Minibinder variants against uridine kinase

The target is uridine kinase from Bacteroidales.

Target sequence: MLLLPFDPANPAVAAKPICQEKMFEAFTDHLRFNHIVGVDTVGQLNTYVDRRRAADLINVTEALHEKALARISDDITRRYHEGGARIVLIAGPSSSGKTTTTKRLAIQLMTNLLKPQMISLDDYFINRELTPLDETGDYDYESLYALDLQQFNSDFNRILAGEEVELPTYNFELGKRQYKGNKIKLEEGSILLIEGIHGLNPELTSGIDESMKYRVYVSALTTLSIDDHNWVPTTDNRLLRRIIRDHKYRGTSAEETIRRWPSVRRGEEKWIFPFQENADAMFNSSLLFELGVIKDYAENVLRGVPSDSDEYAEAYRLRKFLSYFLPINPALIPSTSLLREFLGGSSFRY

Starting binder sequence: SEEEEIRRELEEALRKLKARAEEEGDDYALFAVRLIDQWMNGIYDEQVWIIINLLHAKTGAKGAAEAAFKKMGTPEGKRALIRLLRALLAQ

Folding the sequences together gives this model.
């Protein structure tokens, strides 16, 4: 059996395999779920849509997400009471839904009577002009060293010692950190949720005791096949999420997002994926139905890429990929859904 | 050619793993075979990183796993993946 989750007769080997088996189980719960509901392929998803059963599929898929987050929240709560955990690090690649995952975990932790406080690692960027450069001479915001590691570790050690600390806010327009009166002091039941792509990197938190930390890896790992030999690529799903969000909220063209995607992918391979096995838990943020919901908006944005652009071939490929999906009415998506981070209309503030 | 030889060896290892997974009713292994097959056909994806990590954990073949990660998409990386698959099949 390729994926035996645990061997109690060999605990030293099982410690690493248990962590990775739990991560793989979280990933494959969606596969098991998809198989049980009879939606292993895009064509089977389309049959649900064609028969007007998309709302049922959305409701049960959202319930699967809620159960997974509740389980992670319960494990964090156990680690708080039994192991002294005070910090939850939430990491994952671009457009994985880290921010919404963090917000939803915070709600679950409140139902366990803890007091979560959310911090974004983006607020710890160094000043823009000091930011490392990539191979092309552009600012490398994916680098660990784009963050002020010294300030981060100093602030969090002071917080853990019981001090009240004012945390920075990074102003992306000015490229500078600012202090706007955001103060944190630990209380009984306090747990800090720190969200950012480097959360699994041990160098980020090298000054913080391991017993105080719980690490969550978030990724949008797709679970649908187009056919026996072709899978819906996870990277295409994340790229499409980023295309629609950046267009809607940042005014960025699909052309620009596609142009930058190879650099985003190189950053993930260097700074994120090597540290996946450090996670205590994995959350698969993919939603079985999501490409059907975003297809109309994404196709419209992709049509804006000029035919003489170097990015046109990729835009055309993505449009053809989206053509496999029947459209799903976005009004069916709950306001608490992670997909709302990209669509808009969320009950969460971003 | 080197690329044709590597592809044939990968396909053979995947065929054997698929056959074993089908016999055992191991749907997770069948999913892993499909992901690796897509990666071989140029669909390079994050899910392959997760599979390589699981193969490392299952086989203990750290050197092969490291090579597969560092050289992903190259002939060297593909040969490392073949070593991982063969180590799993030998169990």
């Amino acid at each position: 059996m390729l994926l035996l989750p645990f061997d109690p007769a060999n605990p030293a080997v099982a410690a690493k395999p248990i962590c990775q088996e739990k991560m793989f189980e979280a990933f494959t719960d969606h596969l098991r779920f998809n198989h049980i509901v009879g939606v292993d392929t895009v064509g089977q998803l389309n049959t649900y849509v064609d028969r007007r059963r998309a709302a049922d599929l959305i409701n049960v898929t959202e319930a699967l997400h809620e159960k997974a987050l509740a389980r992670i929240s319960d494990d964090i709560t156990r680690r708080y009471h039994e192991g002294g955990a005070r910090i939850v690090l939430i990491a994952g690649p671009s457009s994985s839904g880290k921010t919404t995952t963090t917000k939803r975990l915070a709600i679950q932790l409140m139902t366990n009577l803890l007091k979560p406080q959310m911090i974004s690692l983006d607020d710890y960027f160094i000043n823009r002009e000091l930011t490392p450069l990539d191979e092309t001479g552009d600012y490398d915001y994916e680098s660990l060293y784009a963050l002020d590691l010294q300030q981060f570790n100093s602030d969090f050690n002071r917080i853990l010692a019981g001090e009240e600390v004012e945390l920075p806010t990074y102003n992306f327009e000015l490229g500078k950190r600012q202090y706007k009166g955001n103060k944190i002091k630990l209380e009984e039941g306090s747990i800090l949720l720190i969200e950012g792509i480097h959360g699994l990197n041990p160098e980020l938190t090298s000054g913080i005791d391991e017993s105080m930390k719980y690490r969550v890896y978030v990724s949008a790992l797709t679970t649908l096949s187009i056919d026996d030999h072709n899978w819906v690529p996870t990277t295409d799903n994340r790229l499409l999420r980023r295309i629609i969000r950046d267009h809607k909220y940042r005014g960025t063209s699909a052309e620009e997002t596609i142009r930058r995607w190879p650099s985003v992918r190189r950053g993930e391979e260097k700074w994120i994926f090597p540290f996946q096995e450090n996670a205590d838990a994995m959350f698969n943020s993919s939603l079985l139905f999501e490409l059907g919901v975003i297809k109309d908006y994404a196709e419209n944005v992709l049509r804006g890429v000029p035919s003489d652009s170097d990015e046109y071939a990729e835009a055309y490929r993505l449009r053809k990929f989206l053509s496999y999906f029947l459209p799903i009415n976005p009004a069916l998506i709950p306001s608490t859904s992670l997909l709302r981070e990209f669509l808009g209309g969320s009950s969460f503030r971003y | 050619s080197e690329e044709e030889e590597i592809r044939r060896e990968l396909e053979e290892a995947l065929r054997k793993l698929k056959a074993r997974a089908e016999e055992e009713g191991d749907d997770y292994a069948l999913f892993a075979v499909r992901l690796i097959d897509q990666w071989m056909n140029g669909i390079y994806d994050e899910q392959v990183w997760i599979i390589i990590n699981l193969l490392h954990a299952k086989t203990g073949a750290k050197g092969a796993a490291e090579a597969a990660f560092k050289k992903m998409g190259t002939p060297e990386g593909k040969r490392a993946l073949i070593r991982l698959l063969r180590a799993l099949l030998a169990q």

All structures and binding effects described here are predicted by computation, and none has been measured.

What does E46S/L55K do to the starting binder?

Prediction: The modelled interface deteriorates, so the start remains the current lead. Binder E46 hydrogen-bonds to target Y217, S219 and Q276, while binder L55 has no consistent contact. Serine may be too short for those bonds, but the variant cannot be placed reliably and neither swap is tested alone.

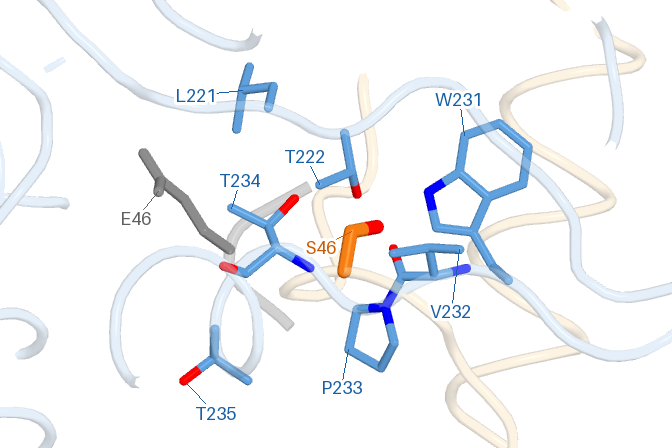
E46S laid onto the earlier pose near target L221 and T234, with the old side chain gray, the new one orange and target residues blue. Dashes in these pictures mark polar contacts in a single prediction; the text goes by what most predictions agree on, which may be fewer bonds.

How does L54F fare?

Prediction: It scores about level with the current lead and is not kept. In binder helix 3, L54 rests against target F24. The pose shifts in the variant, and the phenylalanine finds no lasting partner.

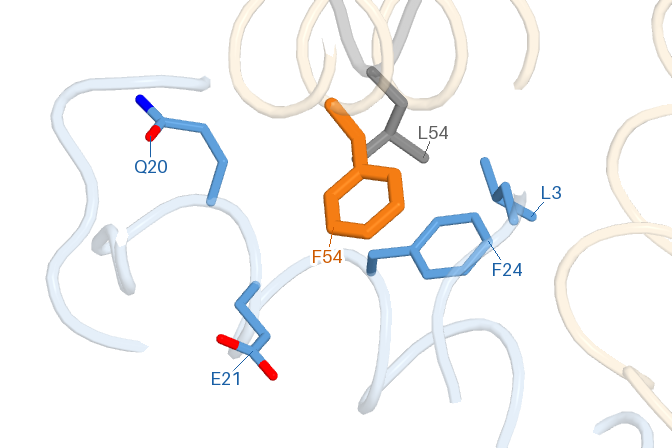
L54F with target Q20, E21 and F24.

What follows from L14R?

Prediction: The modelled interface improves greatly, and this variant becomes the current lead. In helix 1, L14 makes no regular contact, whereas arginine forms a salt bridge with target D228 and hydrogen-bonds to target H229. The pose shifts, and binder K18 also pairs with D228. A long, positive side chain appears to suit this acidic spot.

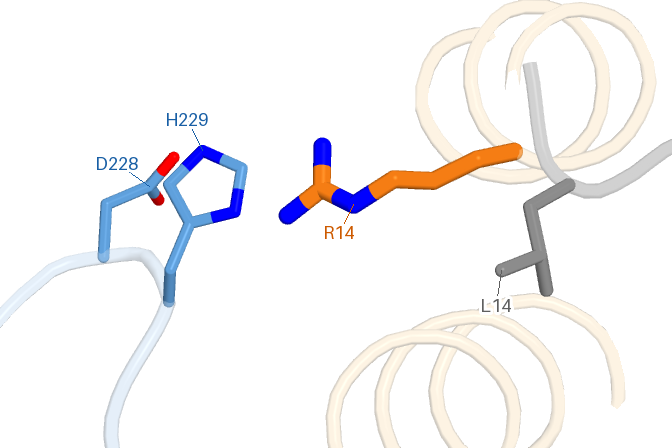
L14R with target D228 and H229.

How does F31V/R34M compare?

Prediction: It scores above the current lead and replaces it. In helix 2, valine keeps only target F27 from the broad patch that F31 covers. Methionine retains the arginine's contact with target W231 and adds F27 and L31. A flexible, nonpolar chain plausibly fits this hydrophobic surface, though neither swap can be credited alone.

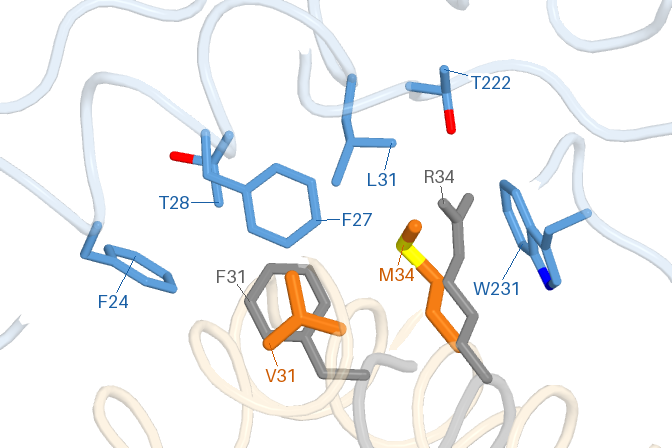
F31V/R34M with target F27, L31 and W231.

What is the effect of Y28L/D37Q?

Prediction: The modelled interface deteriorates sharply. Either residue at binder position 28 touches target F24. Further along helix 2, D37 lies against target H229 and W231 and hydrogen-bonds to the latter, while glutamine bonds to the backbone of target D228 instead. That exchange may be costly, but so may losing the aromatic ring at 28.

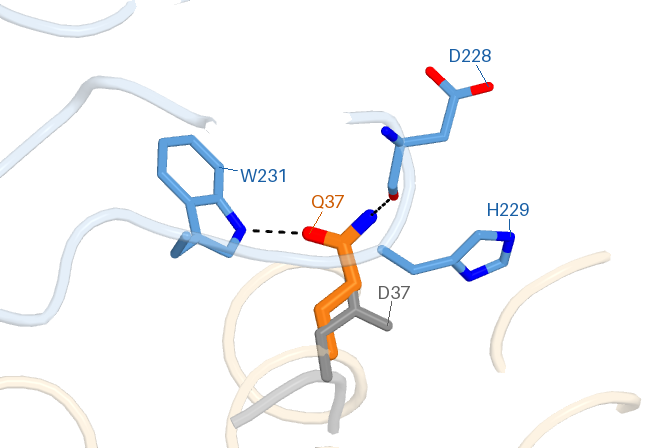
D37Q with target D228, H229 and W231.

Where does M34E rank?

Prediction: It scores far below the current lead. Glutamate keeps the methionine's contact with target W231 but loses F27 and L31, and binder D37 lets go of W231. The likely problem is a charge placed against a hydrophobic patch.

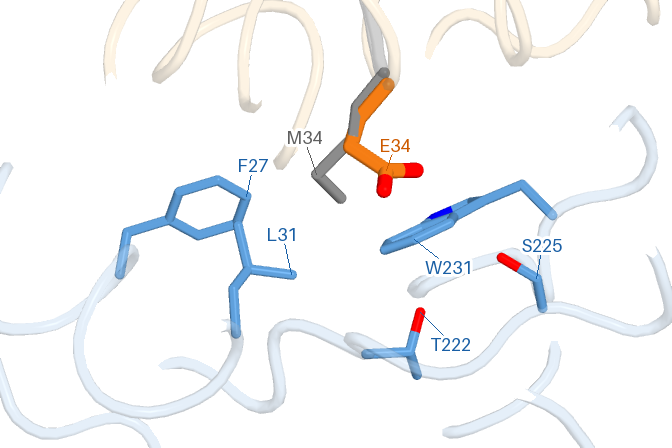
M34E with target F27, L31 and W231.

What happens with D45R?

Prediction: The modelled interface deteriorates severely. In the loop before binder helix 3, D45 hydrogen-bonds to the backbone of target T234 and T235. Arginine instead forms a salt bridge with target E269, and the pose moves. The new charge pair apparently cannot replace a short side chain anchored to the backbone.

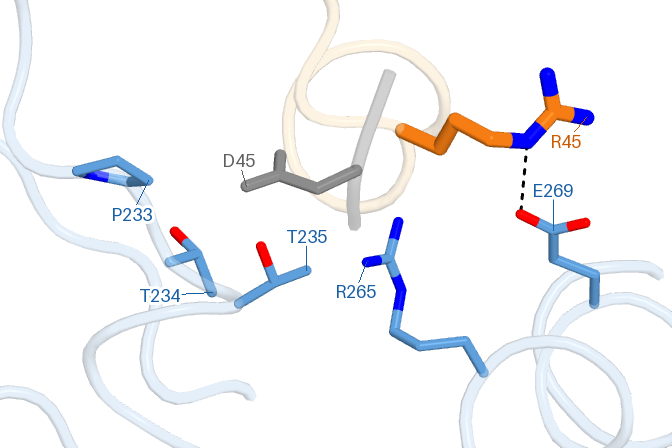
D45R with target T234, T235 and E269.

How does the binder respond to D37I?

Prediction: The variant scores below the current lead. Isoleucine still touches target H229 and W231 and adds N230, but it cannot hydrogen-bond to W231. Binder R14 and N41 also each lose a hydrogen bond to that target loop, suggesting that polar bonding matters more here than added nonpolar contact.

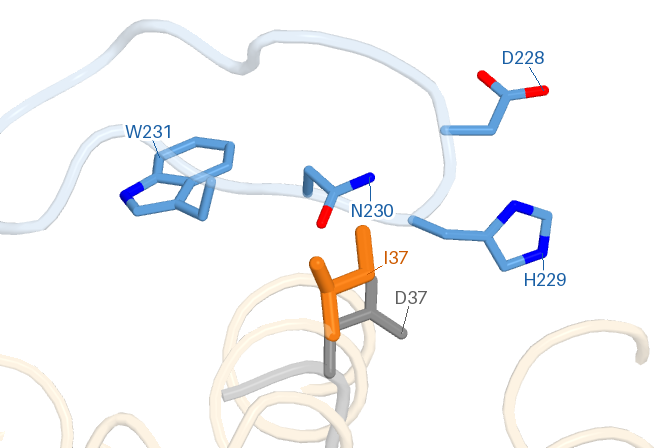
D37I with target H229, N230 and W231.

What does I50L/L54F do?

Prediction: The modelled interface improves, and both swaps are carried forward. Leucine at 50 stays against target Q276 but loses target L221 and a backbone hydrogen bond. Phenylalanine at 54 adds target F27 to M23 and F24, and binder V31 gains F24. Aromatic packing may help, yet L54F alone is neutral in the starting binder, so any benefit from it seems to depend on I50L or the swaps already kept.

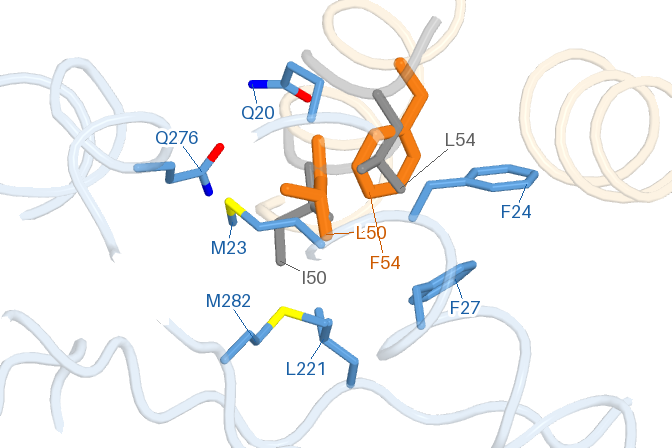
I50L/L54F with target M23, F24, F27 and Q276.

How does Y28T/L30A fare?

Prediction: It scores below the current lead. Threonine only grazes target F24, where the tyrosine rests, and alanine gives up the leucine's contact with target L31. Binder F54 also loses target M23 and F27. The smaller side chains probably cover this target helix less well, though their separate effects are unknown.

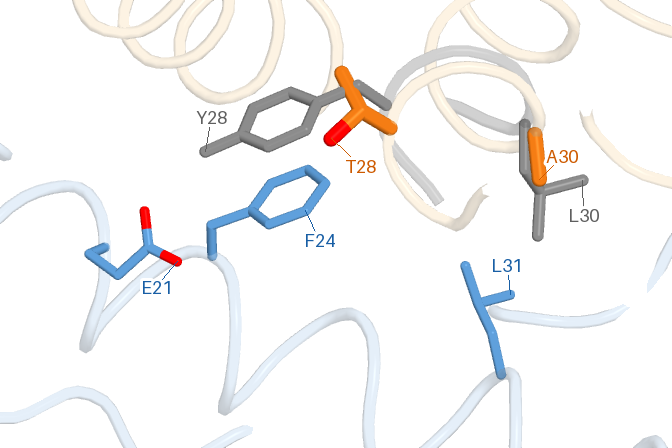
Y28T/L30A with target F24 and L31.

What comes of R14V?

Prediction: The modelled interface deteriorates markedly. Valine holds none of the arginine's contacts with target D228 and H229, the pose changes, and binder K18 loses its salt bridge too. As with the original leucine, a nonpolar side chain seems unable to secure this loop.

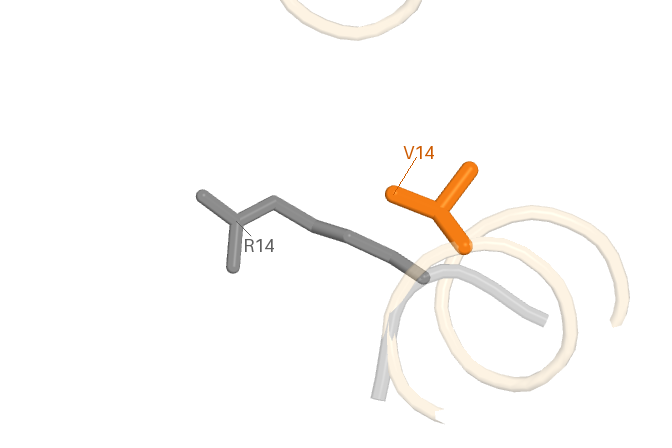
R14V with the old binder laid onto the new pose and no target residue near enough to draw.

Where does Y28F/F54N rank?

Prediction: It scores far below the current lead. Binder position 28 keeps its contact with target F24. Asparagine at 54 touches target Q20 and F24 but loses M23 and F27, and binder E46 loses its salt bridge to target R238. A small polar residue on a hydrophobic patch is a plausible cause, although removing the tyrosine hydroxyl may contribute.

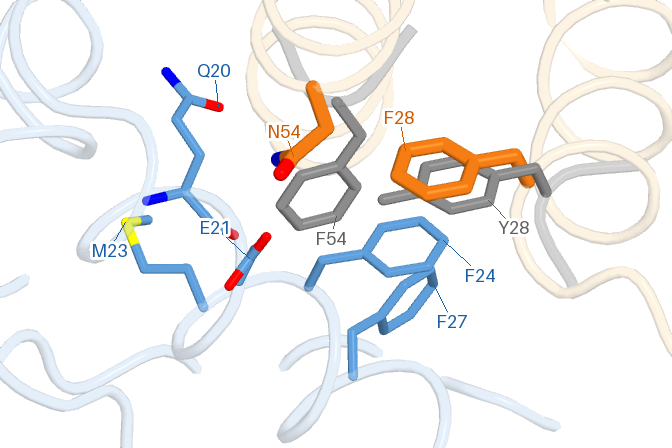
Y28F/F54N with target Q20, M23, F24 and F27.

What is the effect of F69K?

Prediction: The modelled interface improves, making this variant the current lead. In helix 4, F69 has no stable target contact, and lysine only brushes target E277. Binder N53 gains contact with E277 and a hydrogen bond to target Q276, while binder E46 loses target Y217 and L221. Positive charge near E277 may help, but so faint a contact explains little.

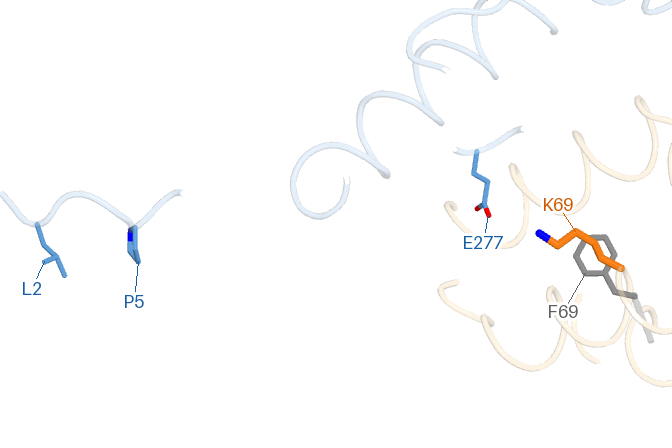
F69K with target L2, P5 and E277.

How does I51M compare?

Prediction: The modelled interface fares about the same, and the current lead stays. In helix 3, I51 touches target F27, while methionine has no persistent partner. That contact may therefore be dispensable.

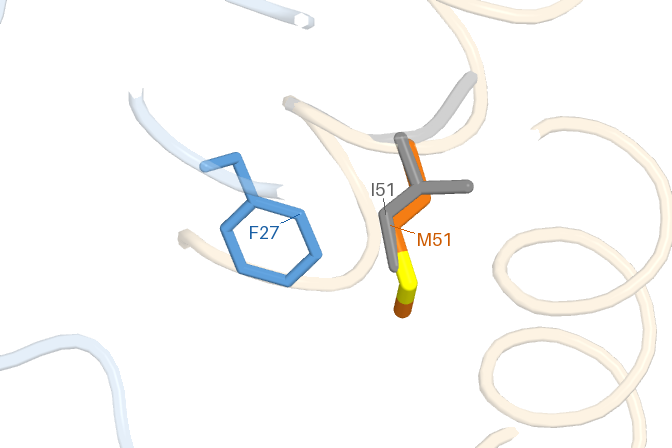
I51M with target F27.

What happens with Y44P?

Prediction: The variant scores below the current lead. Binder Y44 only skims target R265 and E269, and proline keeps neither contact. With other contacts gained nearby, these small losses do not explain the result. Proline may restrict the binder loop that carries D45.

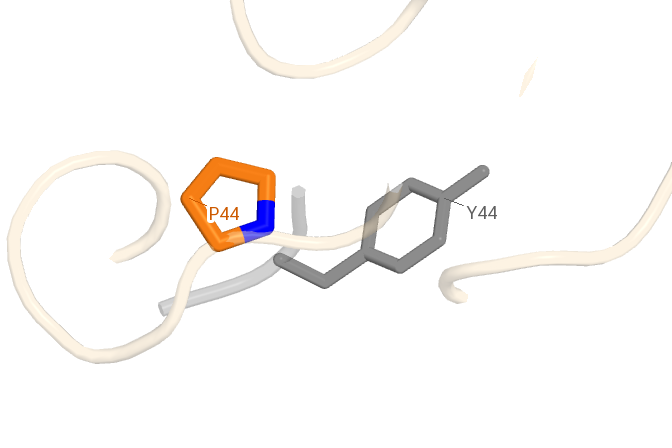
Y44P, with no target residue close enough to draw.

What does M34S/Q38A do?

Prediction: The modelled interface deteriorates. Serine loses the methionine's contacts with target F27 and L31 and scarcely reaches W231, while binder position 38 touches W231 with either residue. Binder K18 also loses its salt bridge with target D228. Lost hydrophobic bulk at 34 is a reasonable explanation, but the swaps are not separated.

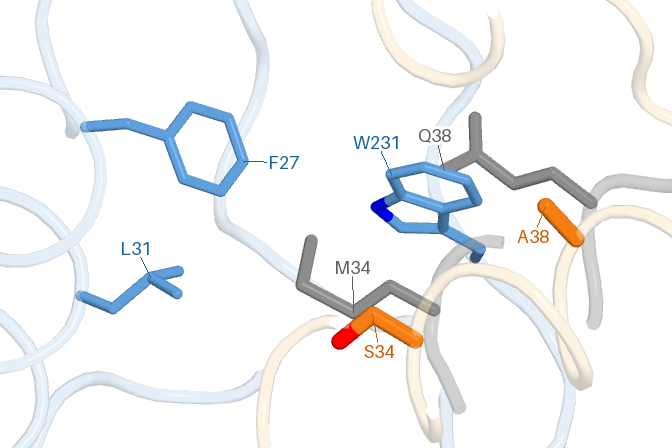
M34S/Q38A with target F27, L31 and W231.

The best design overall carries L14R/F31V/R34M/I50L/L54F/F69K. It scores far above the start, and its interface is predicted with confidence.

Final binder sequence: SEEEEIRRELEEARRKLKARAEEEGDDYALVAVMLIDQWMNGIYDEQVWLIINFLHAKTGAKGAAEAAKKKMGTPEGKRALIRLLRALLAQ

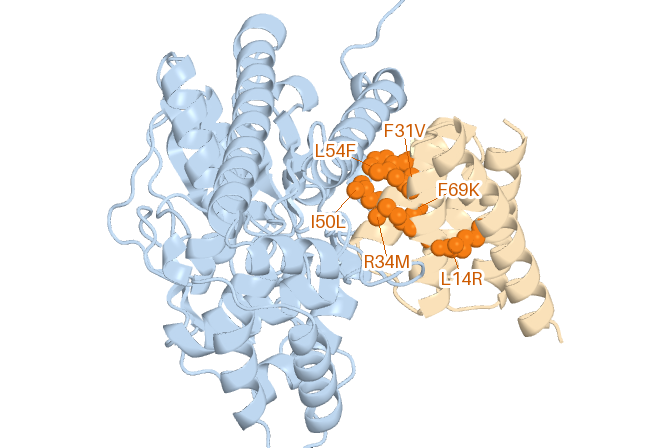
The final complex, with the target pale blue, the binder pale orange and side chains that differ from the start as orange spheres.

Against the target's hydrophobic surface of M23, F24, F27, L31 and W231, the predictions favor substantial nonpolar side chains: methionine at binder position 34 together with V31, and phenylalanine at 54 together with L50, with Y28 and L30 retained. Around that surface they favor specific polar partners: binder R14 and K18 for target D228, binder D37 for target W231, and binder D45 for the backbone of target T234 and T235. The favored design also keeps E46 facing target S219 and R238, and places lysine at 69 near target E277.

The predictions disfavor a nonpolar residue at binder position 14, negative charge at 34, isoleucine at 37, proline at 44 and arginine at 45. Paired swaps also argue, less directly, against shrinking binder residues 28, 30, 34, 46 or 54.